# Mutating a minibinder against a DUF952 protein

The target was a DUF952 domain-containing protein from Chlorophyta.

Target sequence: MAAAEAAPLFHMVQESLWTAAKASGKPYFPPTYEQDGFIHLTADARFLLGIGNHFYKSVPGNWLLLCLDPARLTAKVAFEPAAPVGSTSSDGLTAEKEDAPLFPHLYGTIDYEAVRSELAIERDDSGAFLAIPSLGIR

Starting binder: MSLAEKALKLLRKTLKKVFEEYDDMDKARKDLVEKYDIPSNQKDDPRDAVVYFAVEEVLEEYPEASPDIIGLLIINAFRLYDEFLEELKKR

Predicted structure:
């Protein structure tokens, strides 16, 4: 019996940035990589529109959803507790719960060979992230 | 408390207030759609509209929330909505 293809991981990226990265042939890193120390991936695509609307609604231009094959990523993917944005430390009162959800963090670049597809994200005139039609998400 | 715990506590409080104020979630949806700028793809279903409202209220208080926190809020908002809806049906 053929092995099942691994469930994809997702990364939302500005189309202009992704196109420039591919054209350069240099490793891709999102603008927040230096600050975060890893790339935020998403395992559940239902979160992507909310993330886009929170962080990127005011950023003009087209955005892509990268659908990634985890088996072709060479950097470590670690499923870790939620991290805040823009912080190099959390307060000392942070408590981890045994059953807290874990989120995929990629400690390196996204290998271009790991990208299964680049899906369009639909926006309205205000910049709202409305849909990812290829996945049936709205 | 961590940011995640603070955000989840506020999420629960926000959803609970909606279910305390309304005994019919379609009425809640109509009022929220009238008062707030809910996206066109989320305004026709009470579950979508109420969850959108609650998550956005939390994100307004915690604008520093990471993509992980947003995912956490979304997962828990649907779970809590369904929990509160079930409790409402028992009244």
């Amino acid at each position: 019996m053929a092995a099942a293809e691994a469930a994809p991981l997702f990364h939302m990226v500005q189309e202009s940035l992704w196109t420039a990265a591919k054209a350069s042939g240099k490793p891709y890193f999102p603008p927040t990589y230096e600050q975060d120390g890893f790339i935020h991936l998403t395992a559940d695509a239902r979160f992507l529109l909310g993330i886009g609307n929170h962080f990127y609604k005011s950023v003009p231009g087209n955005w892509l959803l990268l659908c990634l094959d985890p088996a072709r990523l060479t950097a470590k993917v670690a499923f870790e507790p939620a991290a805040p944005v823009g912080s190099t430390s959390s307060d000392g009162l942070t408590a981890e719960k045994e059953d807290a959800p874990l989120f995929p963090h990629l400690y390196g670049t996204i290998d271009y060979e790991a990208v299964r597809s680049e899906l369009a994200i639909e926006r309205d005139d205000s910049g709202a992230f409305l849909a990812i039609p290829s996945l049936g998400i709205r | 408390m961590s940011l995640a715990e603070k955000a989840l506590k506020l999420l629960r409080k926000t959803l609970k207030k909606v279910f305390e104020e309304y005994d019919d979630m379609d009425k809640a949806r109509k009022d929220l759609v009238e008062k707030y700028d809910i996206p066109s793809n989320q305004k026709d279903d009470p579950r979508d509209a109420v969850v959108y409202f609650a998550v956005e209220e939390v994100l307004e208080e915690y604008p520093e929330a990471s993509p992980d926190i947003i995912g956490l809020l979304i997962i828990n908002a649907f779970r809590l909505y369904d929990e509160f809806l079930e409790e409402l049906k028992k009244r």

All structures and outcomes here come from computational prediction, not from experiments.

## Step 1: S66R and D68R

Binder S66 lay against target P84 and V85, while D68 hydrogen-bonded to target H40 and H105 and touched A82 and F103. Both also bonded to the target's A83 backbone.

The variant was a far poorer predicted binder and could not be reliably placed. Arginines were probably too long for this site, and one also reversed the charge facing the histidines. The start remained the working design.

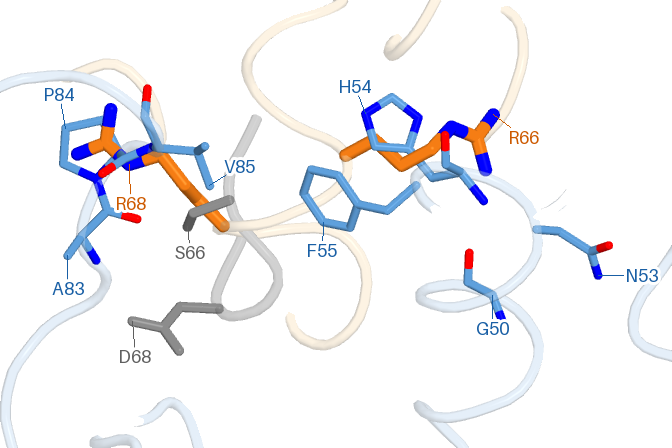
S66R and D68R laid onto the earlier pose near target H54, F55 and A83–V85, with old side chains gray, new ones orange and target residues blue. The close-ups each come from a single predicted structure, whose polar contacts are dashed; only those that persist from model to model count as bonds in the text.

## Step 2: S66W and D68W

Tryptophans replaced the same binder residues, which had bonded to target H40, H105 and the A83 backbone.

These too were expected to reduce affinity sharply, and were dropped. No convincing complex emerged. Two different bulky pairs had now failed, suggesting that at least one position needed a small polar side chain.

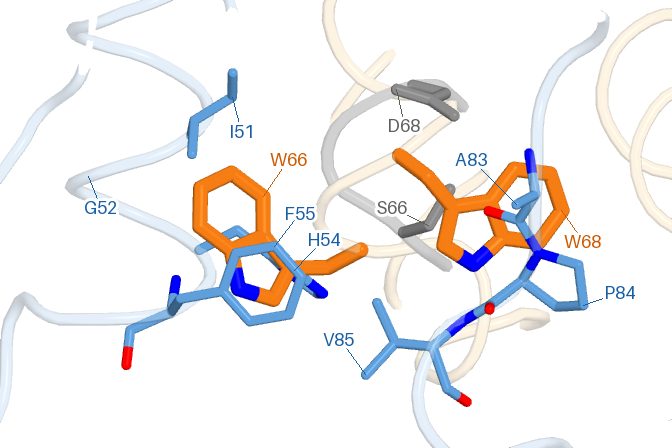
S66W and D68W laid onto the earlier pose near target I51, H54, F55 and A83–V85.

## Step 3: P63L and P67W

Binder P63 had no consistent partner, whereas P67, at the start of helix 4, nestled against target H40, I51 and F55.

By the model, this variant was less likely to bind, so it was set aside. Its placement was uncertain. Tryptophan may have crowded the pocket, or losing the prolines may have loosened the turn into the helix.

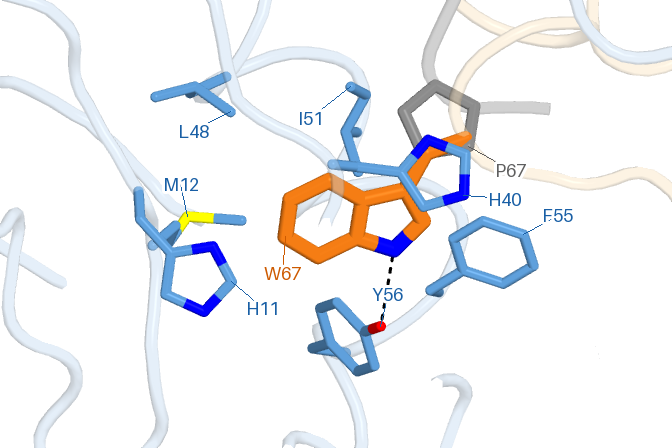
P67W among target H40, L48, I51, F55 and Y56.

## Step 4: L59V and E64G

Binder L59, in helix 3, rested on target H54. Loop residue E64 made a backbone-to-backbone hydrogen bond with target V85.

The pair gave a far better predicted binder and became the working design. V59 only grazed H54, and G64 kept the backbone bond. Binder S2, A4 and P39 newly reached target D91, L93 and A128, respectively. Smaller residues may have let the binder settle more comfortably, though neither mutation was tested alone.

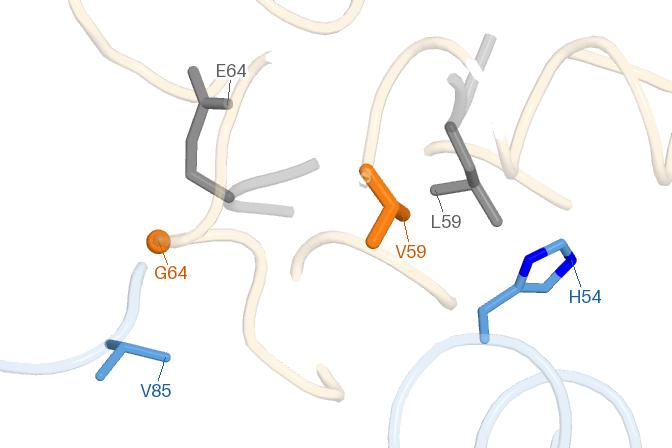
L59V and E64G beside target H54 and V85.

## Step 5: L8I and E56Y

In the working design, binder L8 touched target L93, and binder E56 hydrogen-bonded to target H54.

The mutations were expected to reduce affinity and were not kept. I8 still met L93, but the tyrosine merely brushed H54. The missing hydrogen bond was the likeliest cost.

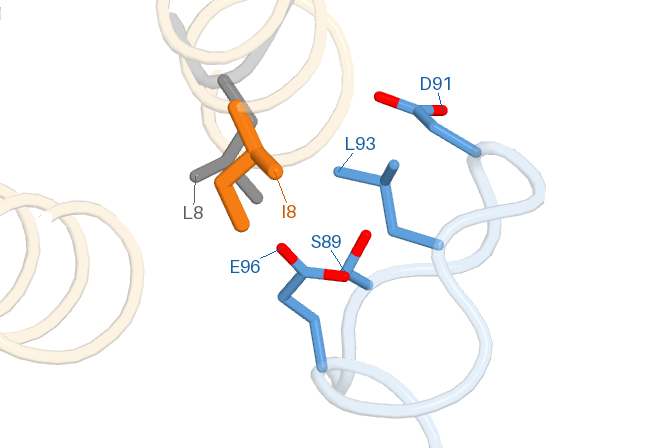
L8I near target S89, D91, L93 and E96.

## Step 6: L8S and N41D

Binder L8 contacted target L93. N41, in a binder loop, leaned on target L130 and hydrogen-bonded to the backbone of F129 and L130.

Binding became much less likely by the model, which found no dependable arrangement, and the pair was discarded. Aspartate lacks asparagine's hydrogen-bond donor, which the target backbone may have needed. Serine could also have weakened the hydrophobic packing of helix 1.

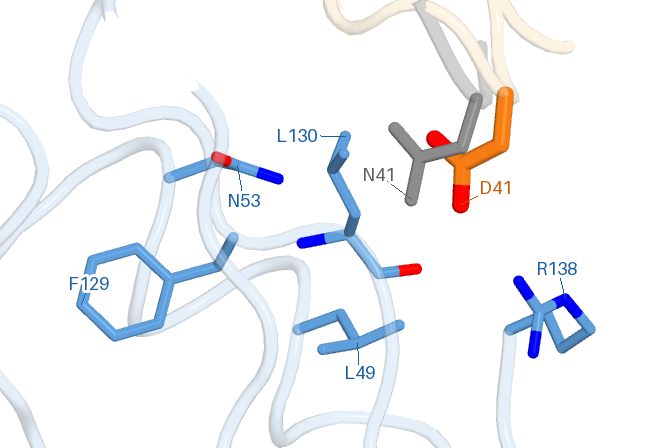
N41D laid onto the earlier pose near target N53, F129, L130 and R138.

## Step 7: Y36H and I74L

Binder Y36 had no lasting contact with the target, and I74, in helix 4, sat against target G50.

This was a better predicted binder, and both mutations joined the working design. H36 remained without a partner, while L74 covered target F47 as well as G50. Binder Q42 gained a hydrogen bond to target N53, and L72 reached target A82 and F103, although the S2 and A4 contacts and P67's contact with target I51 disappeared. Leucine's shape may have suited this hydrophobic patch better, but Y36H could also have contributed.

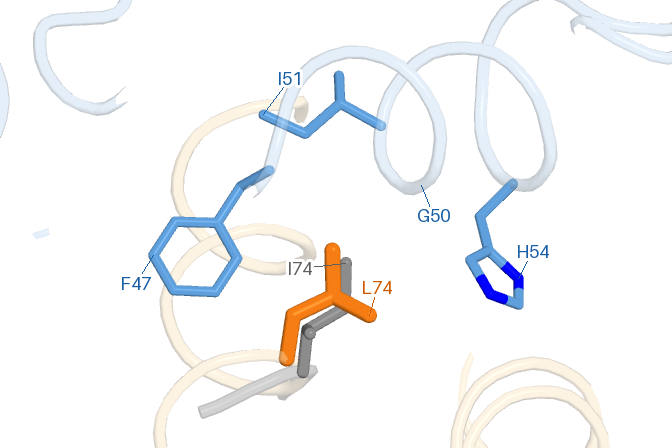
I74L beside target F47, G50, I51 and H54.

## Step 8: Q42N and G64F

Binder Q42 hydrogen-bonded to target N53, and G64 paired its backbone with target V85.

A large reduction in affinity was expected, so the working design stood. Both bonds vanished, F64 only skimmed target P84 and V85, and binder N41 lost part of its hold on target F129 and L130. Asparagine was probably too short, and phenylalanine may have distorted the loop.

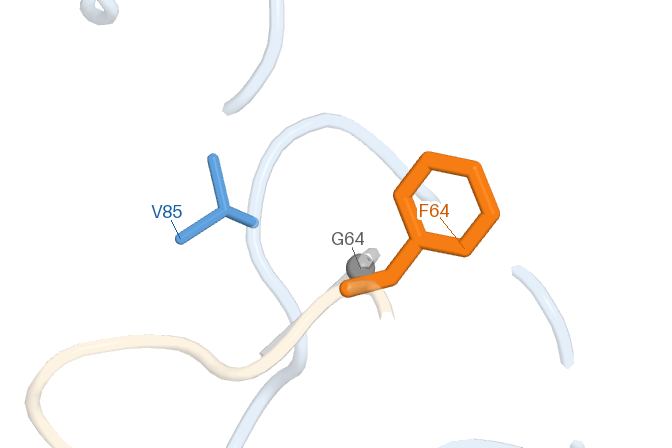
G64F next to target V85.

## Step 9: P39A and I75L

Binder P39 lay against target N53 and A128, and I75 against target F47 and P101.

Though conservative, the changes made a far poorer predicted binder and were rejected. L75 kept isoleucine's partners, but A39 no longer reached A128. Binder S40 gained a bond to target D124, while N41 and Q42 lost theirs to the target's L130 backbone and N53. Proline may have been holding this loop in shape.

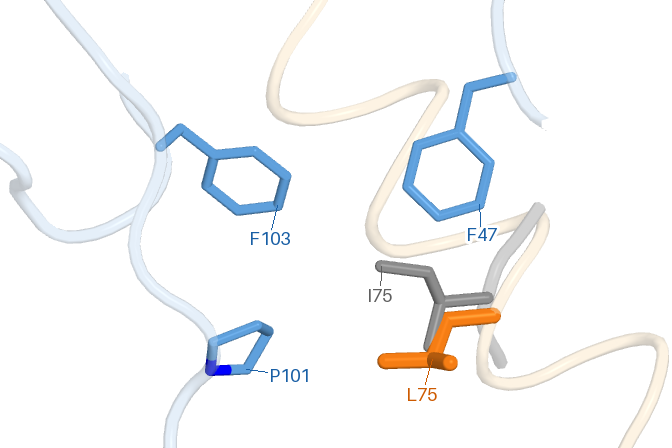
I75L near target F47, P101 and F103.

## Step 10: L3K and L72Y

Binder L3 touched target P84, while L72 fitted against target A82, P101 and F103.

The model made this variant less likely to bind, and it went no further. K3 left P84 and hardly reached target D91. Y72 traded A82 for target L93, and binder I70 lost target F55. Lysine gave up a hydrophobic contact, and the larger tyrosine may have nudged helix 4.

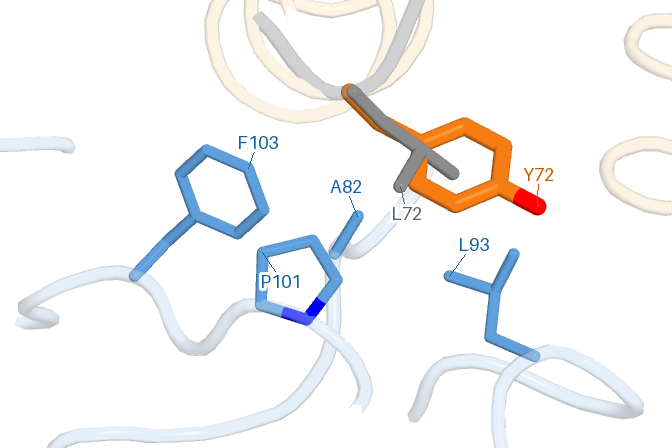
L72Y among target A82, L93, P101 and F103.

## Step 11: I70M and F78Y

Binder I70 sat against target I51, H54 and F55, and F78 against target F47.

These mutations were expected to reduce affinity greatly and were abandoned. M70 lost F55, Y78 had no stable partner, and binder I69 and L72 came away from target A82. Flexible methionine and an added hydroxyl probably fitted this largely nonpolar surface less well.

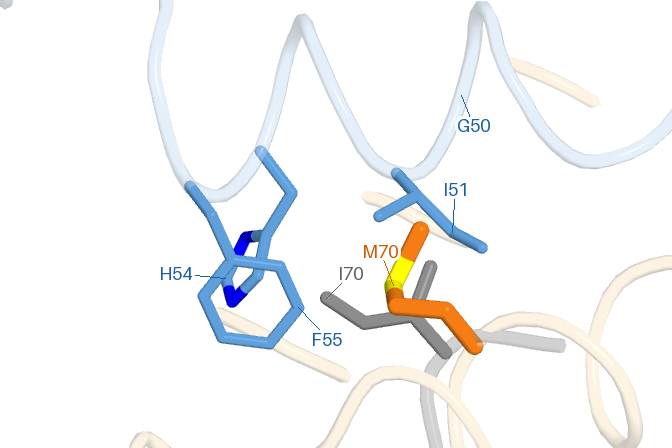
I70M beside target G50, I51, H54 and F55.

## Step 12: P39R and S40K

Binder P39 contacted target N53 and A128, while S40 only lightly touched target D124 and L130.

The result was a much poorer predicted binder, leaving the working design unchanged. R39 sat near the likewise positive target K57, and K40 just grazed L130. Binder N41 and Q42 lost their bonds to target F129 and N53. Charge repulsion may have compounded the loop disturbance also seen with P39A.

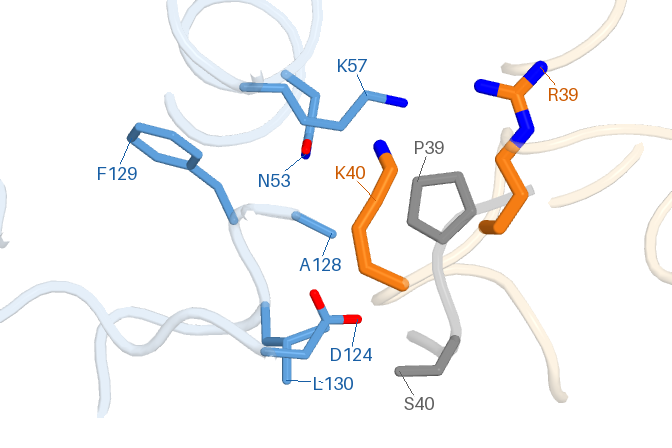
P39R and S40K near target N53, K57, D124 and A128–L130.

## Step 13: D37E and D68T

Binder D37 was in marginal contact with target K57. D68 bonded to target H40, H105 and the A83 backbone, and touched A82 and F103.

By the model, the variant was far less likely to bind, and it was dropped. E37 remained marginal. T68 kept the histidine bonds but lost the one to A83, and binder G64 and S66 lost their bonds to the target backbone too. A small polar residue was apparently not enough: aspartate's charge and shape may have organized this whole network.

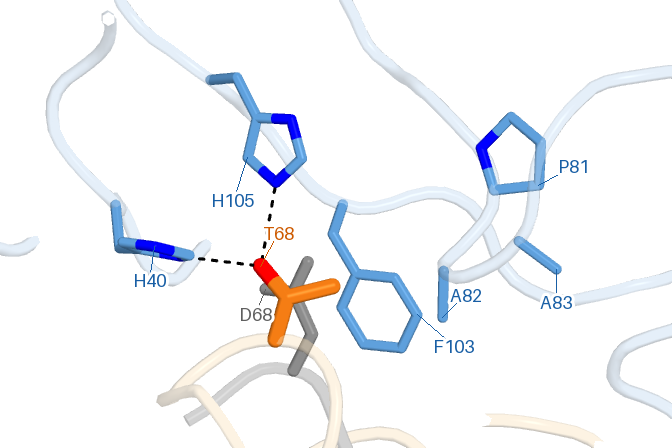
D68T among target H40, P81–A83, F103 and H105.

## Step 14: V55H and I70T

Binder V55 touched target H54, and I70 lay against target I51, H54 and F55.

Predicted affinity fell steeply, and neither mutation was retained. The model could not settle on a binding mode. Both changes put polar groups into hydrophobic contacts, and threonine, like methionine earlier, probably could not reproduce isoleucine's fit.

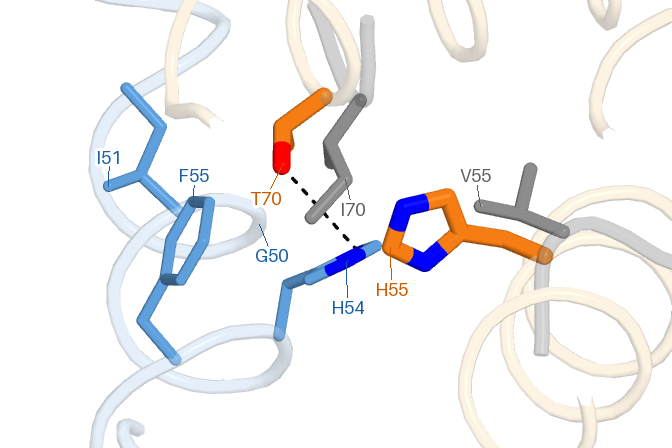
V55H and I70T near target G50, I51, H54 and F55.

## Step 15: D37R and A65F

Both binder residues were peripheral, with D37 brushing target K57 and A65 brushing target F55 and V85.

The pair produced a far poorer predicted binder and was not adopted. R37 had no regular partner, while F65 pressed on V85. The binder shifted, gaining helix 1 contacts with target T88, G92 and L93 but losing N41's bonds to the target backbone. The new ring may have pushed it out of position, and arginine may have been repelled by K57.

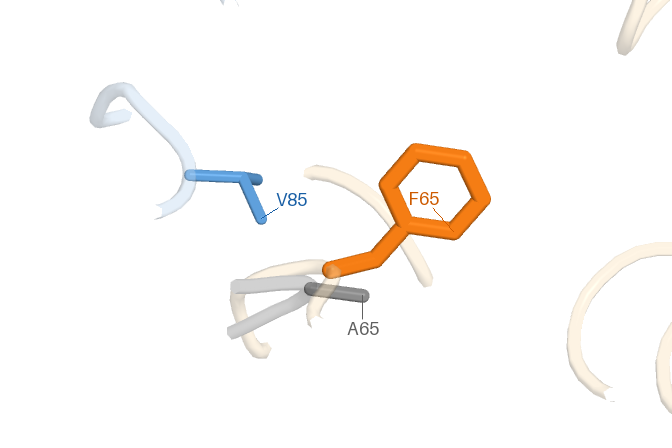
A65F next to target V85.

## Step 16: N41P and E56S

Binder N41 bonded to the backbone of target F129 and L130, and binder E56 to target H54.

The model rated binding much less likely, so these were discarded too. The binder moved, leaving P41 against target L49 and R138 and S56 without a consistent contact. Proline cannot donate hydrogen bonds, and serine was probably too short to reach H54, echoing the earlier losses at both positions.

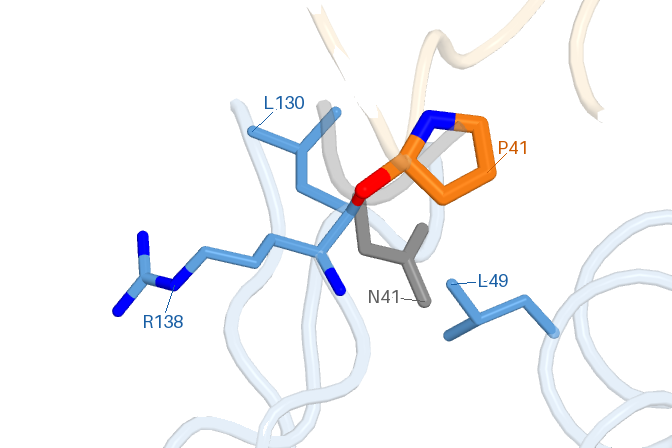
N41P near target L49, L130 and R138, with the old binder laid onto the new pose.

## What this target wants from a binder

The best design came from step 7 and carried Y36H, L59V, E64G and I74L. It was a far better predicted binder than the start, with a confidently modelled interface.

Final binder: MSLAEKALKLLRKTLKKVFEEYDDMDKARKDLVEKHDIPSNQKDDPRDAVVYFAVEEVVEEYPGASPDIIGLLLINAFRLYDEFLEELKKR

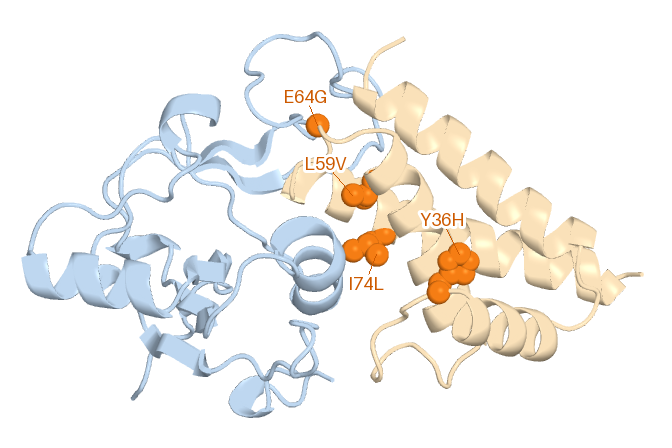
The final complex, with the target pale blue, the binder pale orange and side chains that differ from the start as orange spheres.

Mutations always came in pairs, so individual preferences are inferences. The predictions favor a polar anchor, binder D68, facing target H40 and H105, with compact S66 and P67 beside it and G64 pairing with the target's V85 backbone. They also favor closely fitted hydrophobic residues along helix 4: I70 against target I51, H54 and F55, L72 against A82, P101 and F103, and L74, I75 and F78 around F47.

Elsewhere, they favor proline at binder position 39, asparagine at 41 for the target's F129–L130 backbone, glutamine at 42 for target N53, and glutamate at 56 for target H54. They disfavor bulky residues at binder positions 64–68, positive charge near target K57, polar groups in the hydrophobic contacts, and shortening side chains that make hydrogen bonds.